The target was a DUF4936 domain-containing protein from Pseudomonadota.

Target sequence: MLHYYIYYRVHSDDPETEQLIRGMQVRLGCRSGQYGNLVKRRDDPLTWMEIYEHVSDSATFEQQLARAVAEFDVEMFINGSRVTECFSGELAPTAHCRA

Starting nanobody, numbered sequentially along the chain: EVQLVESGGGVVQPGGSLRLSCAASGFTLGSYVMYWYRQAAGIERELIAMISSRGRAYYVDSVKGRFTISRDNSENTMYLQMNSLRAEDTGLYYCAKRRRERGQYTPLPDDAIDVWGQGTLVTVSS

All structures and outcomes below were predicted by computation, and none was tested experimentally.

## Round 1: Tyr58Asp

With Tyr58Asp in the binder's CDR2, the modelled complex seemed about as tightly bound as before. The tyrosine had hydrogen-bonded to target Asp14 and rested against Glu16 and Phe77. Aspartate kept the Phe77 contact but lost the hydrogen bond and brought a negative charge near Glu16. Binder Arg56 also reached Phe77, which may have compensated. The starting design remained the incumbent.

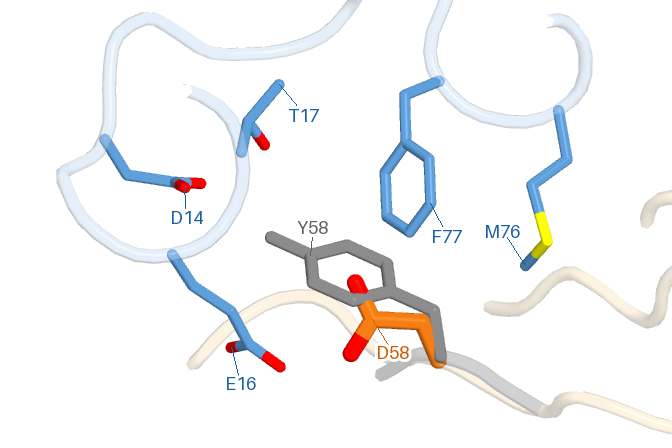
Tyr58Asp, with the old side chain in gray, the new one in orange, and target residues including Asp14, Glu16 and Phe77 in blue. Throughout, dashed lines are the polar contacts of just the one model drawn; the text goes by what most predictions agree on, which may be fewer bonds.

## Round 2: Glu101Ser and Pro107Arg

With Glu101Ser and Pro107Arg in CDR3, the binder was predicted to hold the target more tightly. Position 101 exchanged a hydrogen bond to target Ser81 for one to Glu75. Pro107 had made no steady contact, whereas arginine hydrogen-bonded to target Tyr7 and formed a salt bridge with Glu85. Removing an acid and adding a base plausibly suited this acidic surface, though neither mutation could be credited alone. Both were carried forward.

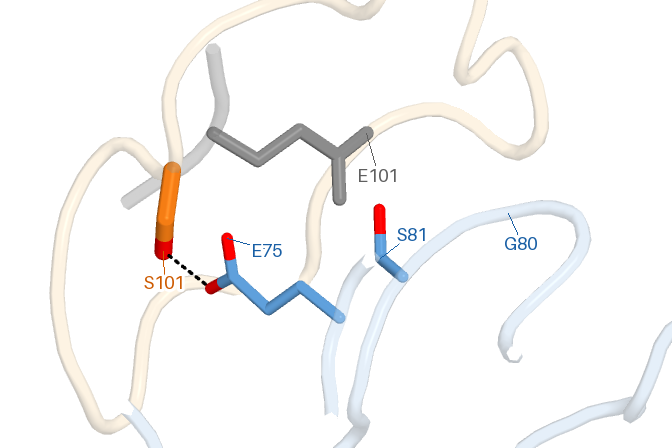
Glu101Ser beside target Glu75, Gly80 and Ser81.

## Round 3: Arg98Gly and Tyr105Leu

The predicted effect of Arg98Gly and Tyr105Leu on binding was strongly unfavorable. In the incumbent's CDR3, Arg98 hydrogen-bonded to the backbone of target Glu75, Ile78 and Gly80, while Tyr105 bonded to Glu62 and lay against strand residues Thr84 and Cys86. Neither replacement had a side chain capable of those bonds. The variant could not be placed reliably on the target and was dropped.

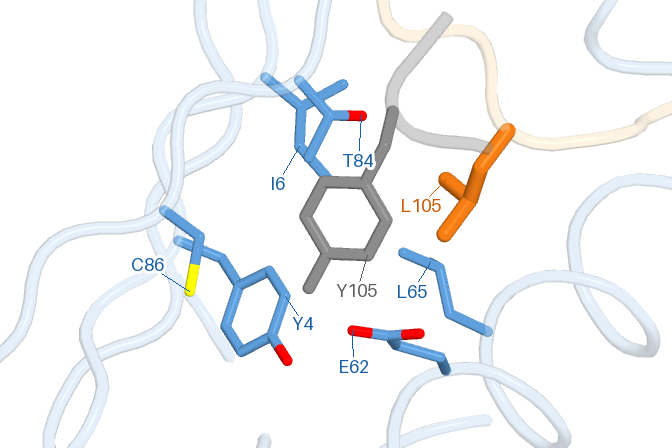
Tyr105Leu, overlaid on the earlier design's pose, near target Glu62, Thr84 and Cys86.

## Round 4: Arg54Val

Carrying Arg54Val, the binder had weaker predicted binding than the incumbent. This CDR2 arginine had leaned on target Glu71 and hydrogen-bonded to the helical backbone at Ala70 and Glu71. Valine only grazed target Asp73, and probably lacked both the reach and the hydrogen-bond donors to engage the helix. Arg54 stayed.

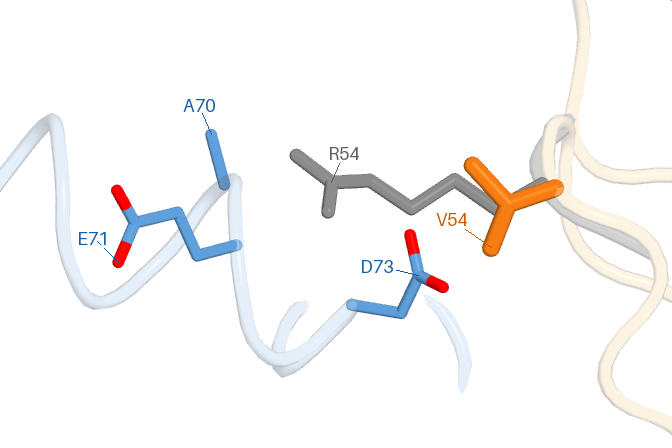
Arg54Val with target Ala70, Glu71 and Asp73.

## Round 5: Val33Ile

With Val33Ile in CDR1, the computed complex seemed to hold together about as well as the incumbent's. Valine had sat against target Met76. The larger isoleucine kept that contact and also touched Glu75, while binder Arg54 lost its bond to the target Glu71 backbone. The site apparently had room for an extra carbon without rewarding it, and Val33 was retained.

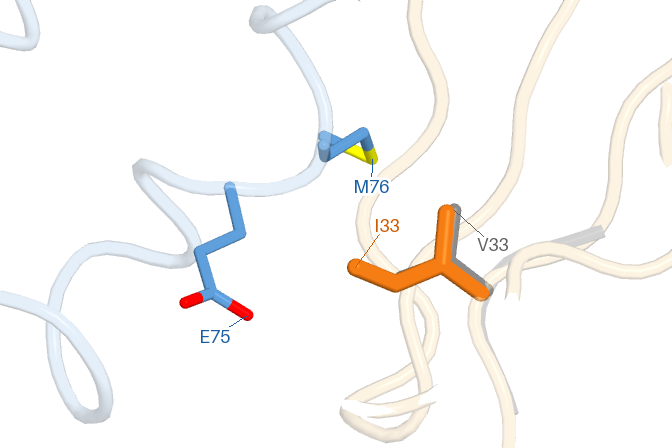
Val33Ile next to target Glu75 and Met76.

## Round 6: Met50Asp

With Met50Asp in CDR2, the modelled binder appeared to grip the target less tightly. Methionine had covered target Met76 and Phe77, but aspartate reached only Met76. Binder Tyr35 also lost its contact with target His11 and its hydrogen bond to the Met76 backbone. Burying a charge against this hydrophobic patch was the likely cost, despite a new salt bridge from binder Arg98 to target Glu75. The mutation was discarded.

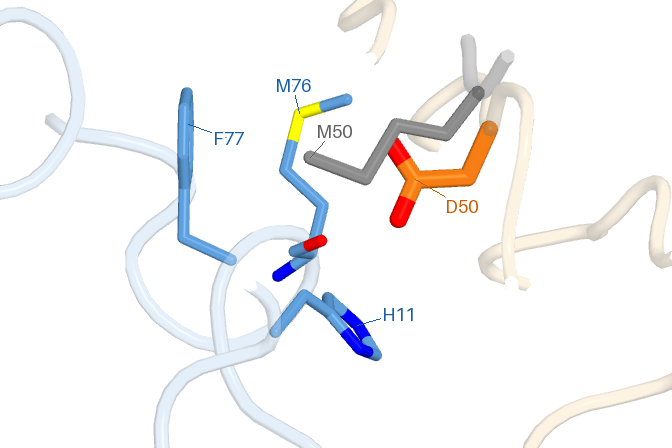
Met50Asp with target His11, Met76 and Phe77.

## Round 7: Ala57Ile

The computed effect of Ala57Ile on binding was favorable. Neither residue at this CDR2 position made steady contact with the target, so any benefit was presumably indirect, perhaps through a branched side chain steadying the loop. The neighboring binder Arg56 settled against target Met76 and Phe77. Farther away, binder Gln104 gained a backbone hydrogen bond to target Thr84, and Ser101 lost its bond to target Glu75. This variant became the incumbent.

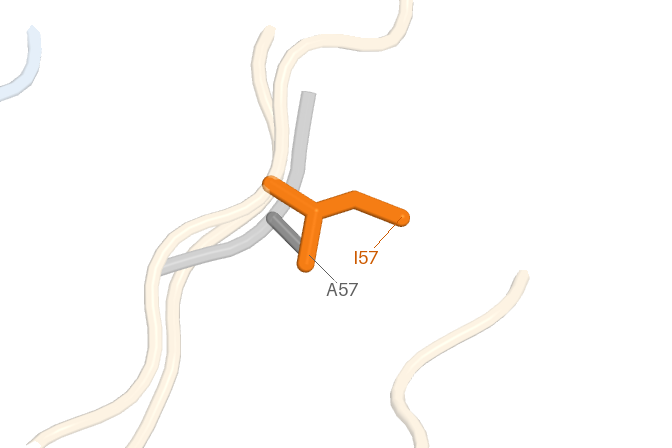
Ala57Ile, with no target residue close enough to be drawn.

## Round 8: Ser52Lys and Arg107Leu

Carrying Ser52Lys and Arg107Leu, the binder was severely impaired in predicted binding. Ser52 in CDR2 had hydrogen-bonded to target Asp73 and fitted against Met76, while Arg107 in CDR3 by then only brushed target Tyr7 and Val83. Lysine may have been too long for the serine's space, despite its complementary charge. With no dependable pose and both mutations made together, the cause stayed uncertain. Neither was kept.

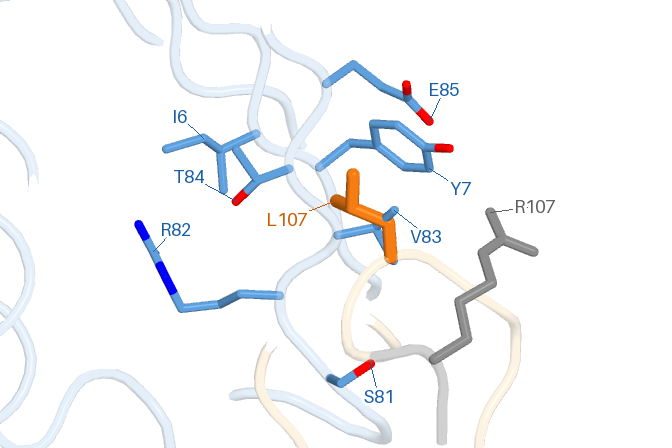
Arg107Leu, superimposed on the earlier design's pose, near target Tyr7, Val83 and Glu85.

## Round 9: Met50Ser

With Met50Ser, the predicted complex seemed about as tightly bound as the incumbent's. Methionine had contacted target His11, Met76 and Phe77, whereas serine scarcely reached Met76. That so much packing could go suggested that aspartate's earlier penalty came from its charge more than from its smaller size. The incumbent kept Met50.

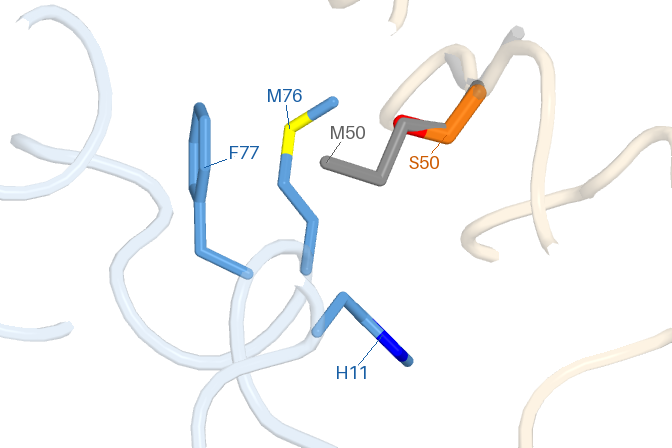
Met50Ser beside target His11, Met76 and Phe77.

## Round 10: Gln104Pro

With Gln104Pro in CDR3, the binder was computed to bind the target more tightly. Glutamine had hydrogen-bonded to target Glu62 and, through its backbone, to Thr84. Proline retained only part of the Thr84 bonding. Further along the loop, however, binder Asp111 gained a backbone-to-backbone hydrogen bond with target Gly80, and binder Ala112 closed against the same glycine. Proline's ring may have held CDR3 in a better-fitting shape. The mutation was carried forward.

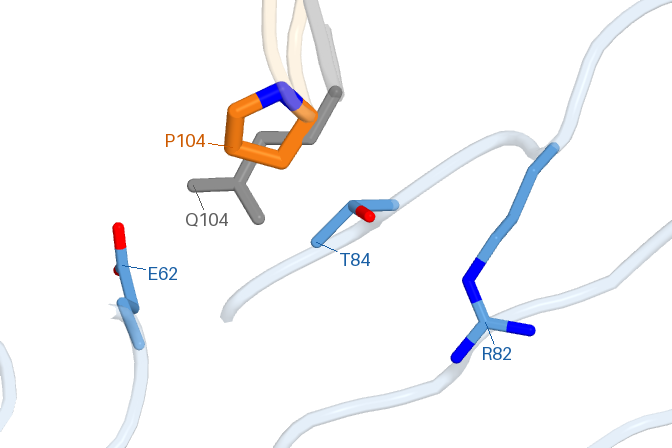
Gln104Pro with target Glu62, Arg82 and Thr84.

## Round 11: Val33Arg

Val33Arg had a strongly unfavorable effect on predicted binding. Arginine still touched target Met76, as valine had, but the binder shifted. Its Tyr35 lost hydrogen bonds to target His11 and the Met76 backbone, and framework Leu47 left His11. Binder Lys64 paired with target Asp14, but binder Asp61 also came near that acid. A long, charged side chain probably could not fit where valine and isoleucine had. The incumbent stood.

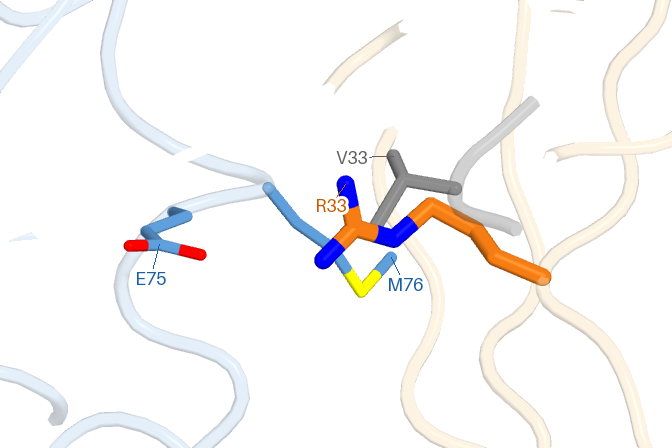
Val33Arg near target Glu75 and Met76.

## Round 12: Asp111Glu

Carrying Asp111Glu, the binder fell behind the incumbent in modelled binding. The backbone of this CDR3 aspartate had hydrogen-bonded to that of target Gly80, while glutamate made no lasting contact. Since the charge was unchanged, the longer side chain may have altered the local loop shape. Asp111 was retained.

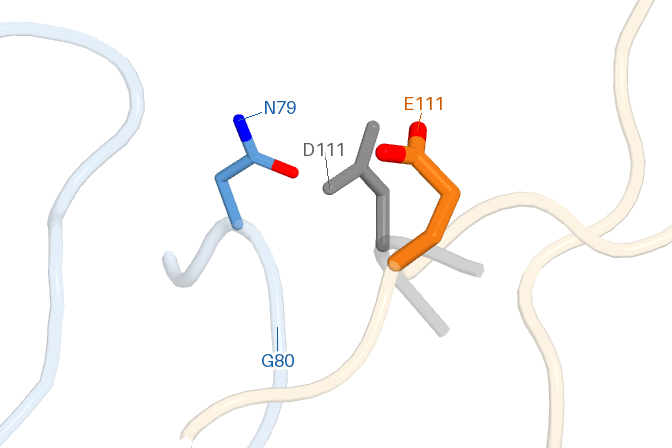
Asp111Glu beside target Asn79 and Gly80.

## Round 13: Ile51Asn

With Ile51Asn in CDR2, the modelled complex seemed more loosely bound. Both residues made only glancing contact with target Met76, so direct contacts did not explain the result. Binder Ser52 lost its contact with Met76, and Asp111 its bond to target Gly80. Isoleucine may have supported the nanobody's own packing in a way that polar asparagine could not. Ile51 stayed.

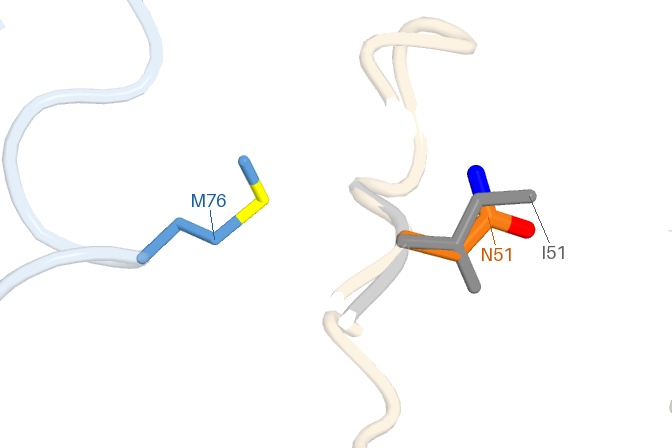
Ile51Asn with target Met76.

## Round 14: Arg98Gly

With Arg98Gly alone, the binder was predicted to bind far less tightly. Glycine replaced none of the arginine's hydrogen bonds to the backbone of target Glu75, Ile78 and Gly80. Binder Tyr35 also lost its bonds to target His11 and Met76, suggesting that Arg98 helped seat the surrounding interface. This mutation could thus account for a loss like that in round 3, leaving the effect of Tyr105Leu unknown. It was not kept.

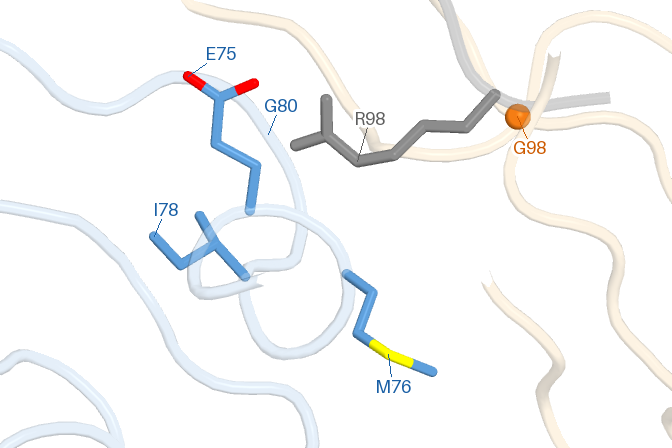
Arg98Gly with target Glu75, Met76, Ile78 and Gly80.

## Round 15: Tyr58Phe

The modelled effect of Tyr58Phe on binding was unfavorable. The ring still lay against target Asp14, Glu16 and Phe77, but the hydrogen bond to Asp14 went with the hydroxyl. Binder Asp111 also lost its bond to target Gly80. Aspartate had given up the Asp14 bond without penalty in an earlier background, so that bond alone was an incomplete explanation. A wholly nonpolar group may have suited this acidic edge poorly. Tyr58 remained.

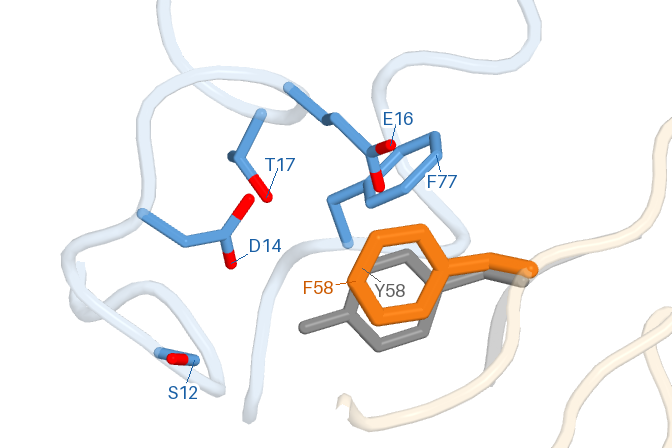
Tyr58Phe near target Asp14, Glu16 and Phe77.

## Round 16: Arg98Asn

Carrying Arg98Asn, the binder was greatly impaired in computed binding relative to the incumbent, and no trustworthy pose emerged. Asparagine can donate hydrogen bonds, but it is short and neutral. It probably could not span the target backbone from Glu75 to Gly80 as arginine's guanidinium group had. Arg98 was retained.

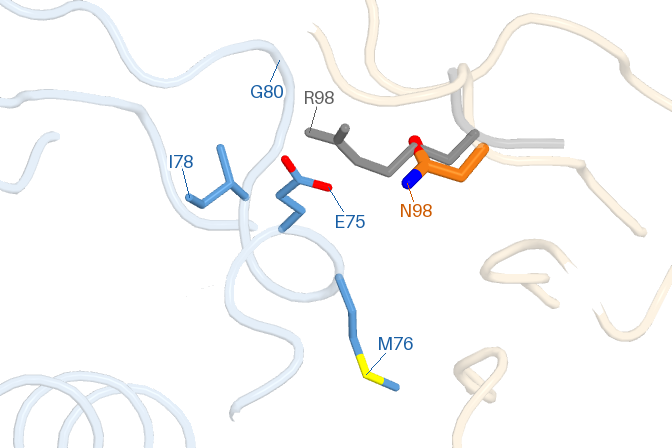
Arg98Asn beside target Glu75, Met76, Ile78 and Gly80.

## Round 17: Asp111Tyr and Ala112Gly

With Asp111Tyr and Ala112Gly, the predicted complex seemed much more loosely bound. The backbone bond from Asp111 and the close fit of Ala112, both at target Gly80, gave way to marginal contacts. Binder Arg54, Arg98 and Arg107 also lost packing against target Glu71, Glu75 and Val83, respectively. Added bulk, added flexibility or both may have unsettled CDR3. The pair was dropped.

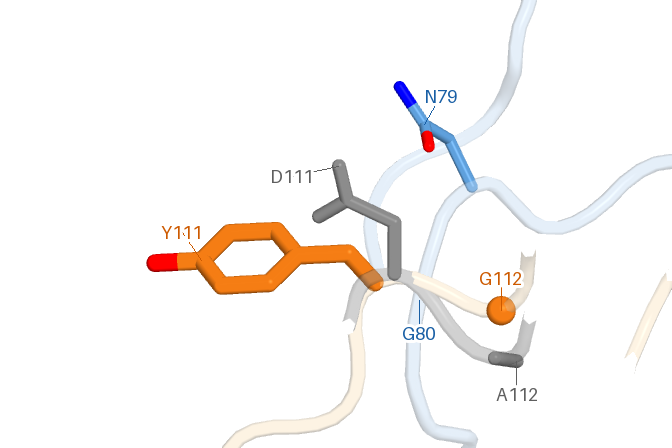
Asp111Tyr and Ala112Gly with target Asn79 and Gly80.

## Round 18: Arg56Asp and Asp111Gln

With Arg56Asp and Asp111Gln, the binder was expected to hold the target far less tightly. Arg56 had formed a salt bridge with target Asp73, bonded to the Phe72 backbone and lain along Leu20, Met76 and Phe77. Aspartate would lose that reach and could repel Asp73, while glutamine at 111 may have disturbed the bond to target Gly80. The variant's placement was too uncertain to check either idea, and neither mutation was kept.

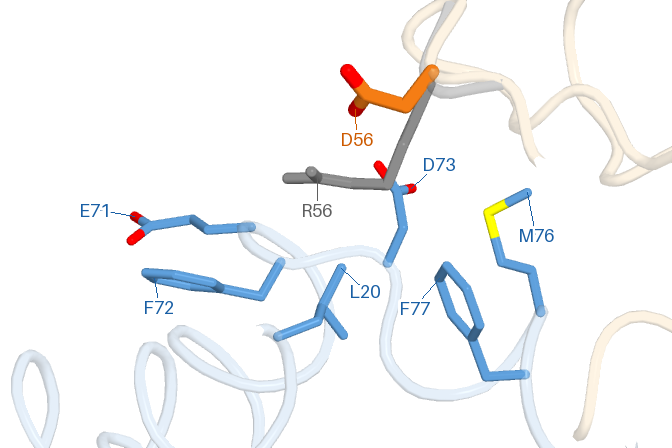
Arg56Asp, laid over the earlier design's pose, near target Leu20, Phe72, Asp73, Met76 and Phe77.

## The final design

The best design overall carried Ala57Ile, Glu101Ser, Gln104Pro and Pro107Arg. Its predicted binding was far better than the starting design's, and its interface was modelled with confidence.

Final sequence: EVQLVESGGGVVQPGGSLRLSCAASGFTLGSYVMYWYRQAAGIERELIAMISSRGRIYYVDSVKGRFTISRDNSENTMYLQMNSLRAEDTGLYYCAKRRRSRGPYTRLPDDAIDVWGQGTLVTVSS

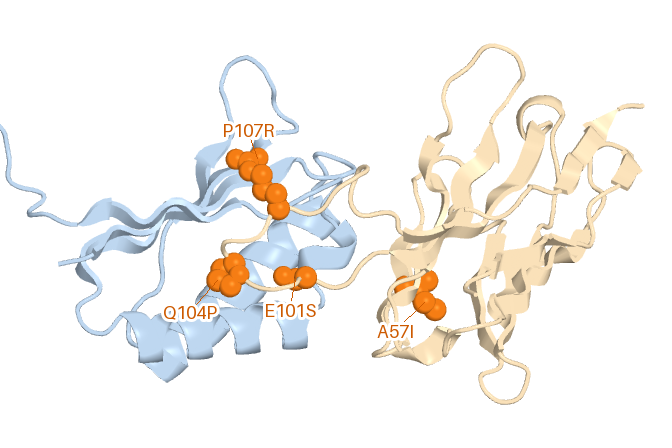
The whole final complex, with the target in pale blue, the binder in pale orange and the side chains that differ from the start as orange spheres.

## What the predictions favored

The clearest preference was for arginine at binder position 98, reaching the target backbone at Glu75, Ile78 and Gly80. In CDR2, the predictions favored long hydrogen-bond donors facing the target's Ala70 to Asp73 stretch, namely Arg54 and probably Arg56, with a small polar Ser52 alongside. The evidence for positions 52 and 56 came only from paired mutations.

Around target His11, Met76 and Phe77, the models favored a compact hydrophobic residue at binder position 33, an uncharged one at 50, and tyrosine over phenylalanine at 58. Loop support also seemed to matter: isoleucine at 51 and 57, proline at 104, and Asp111 with Ala112 against target Gly80. Binder Ser101 and Arg107 were favored as a pair.

The predictions argued against charged side chains at binder positions 33 and 50, shortening the arginines at 54 and 98, making 51 polar or lengthening Asp111, and probably against placing an acid opposite target Asp73.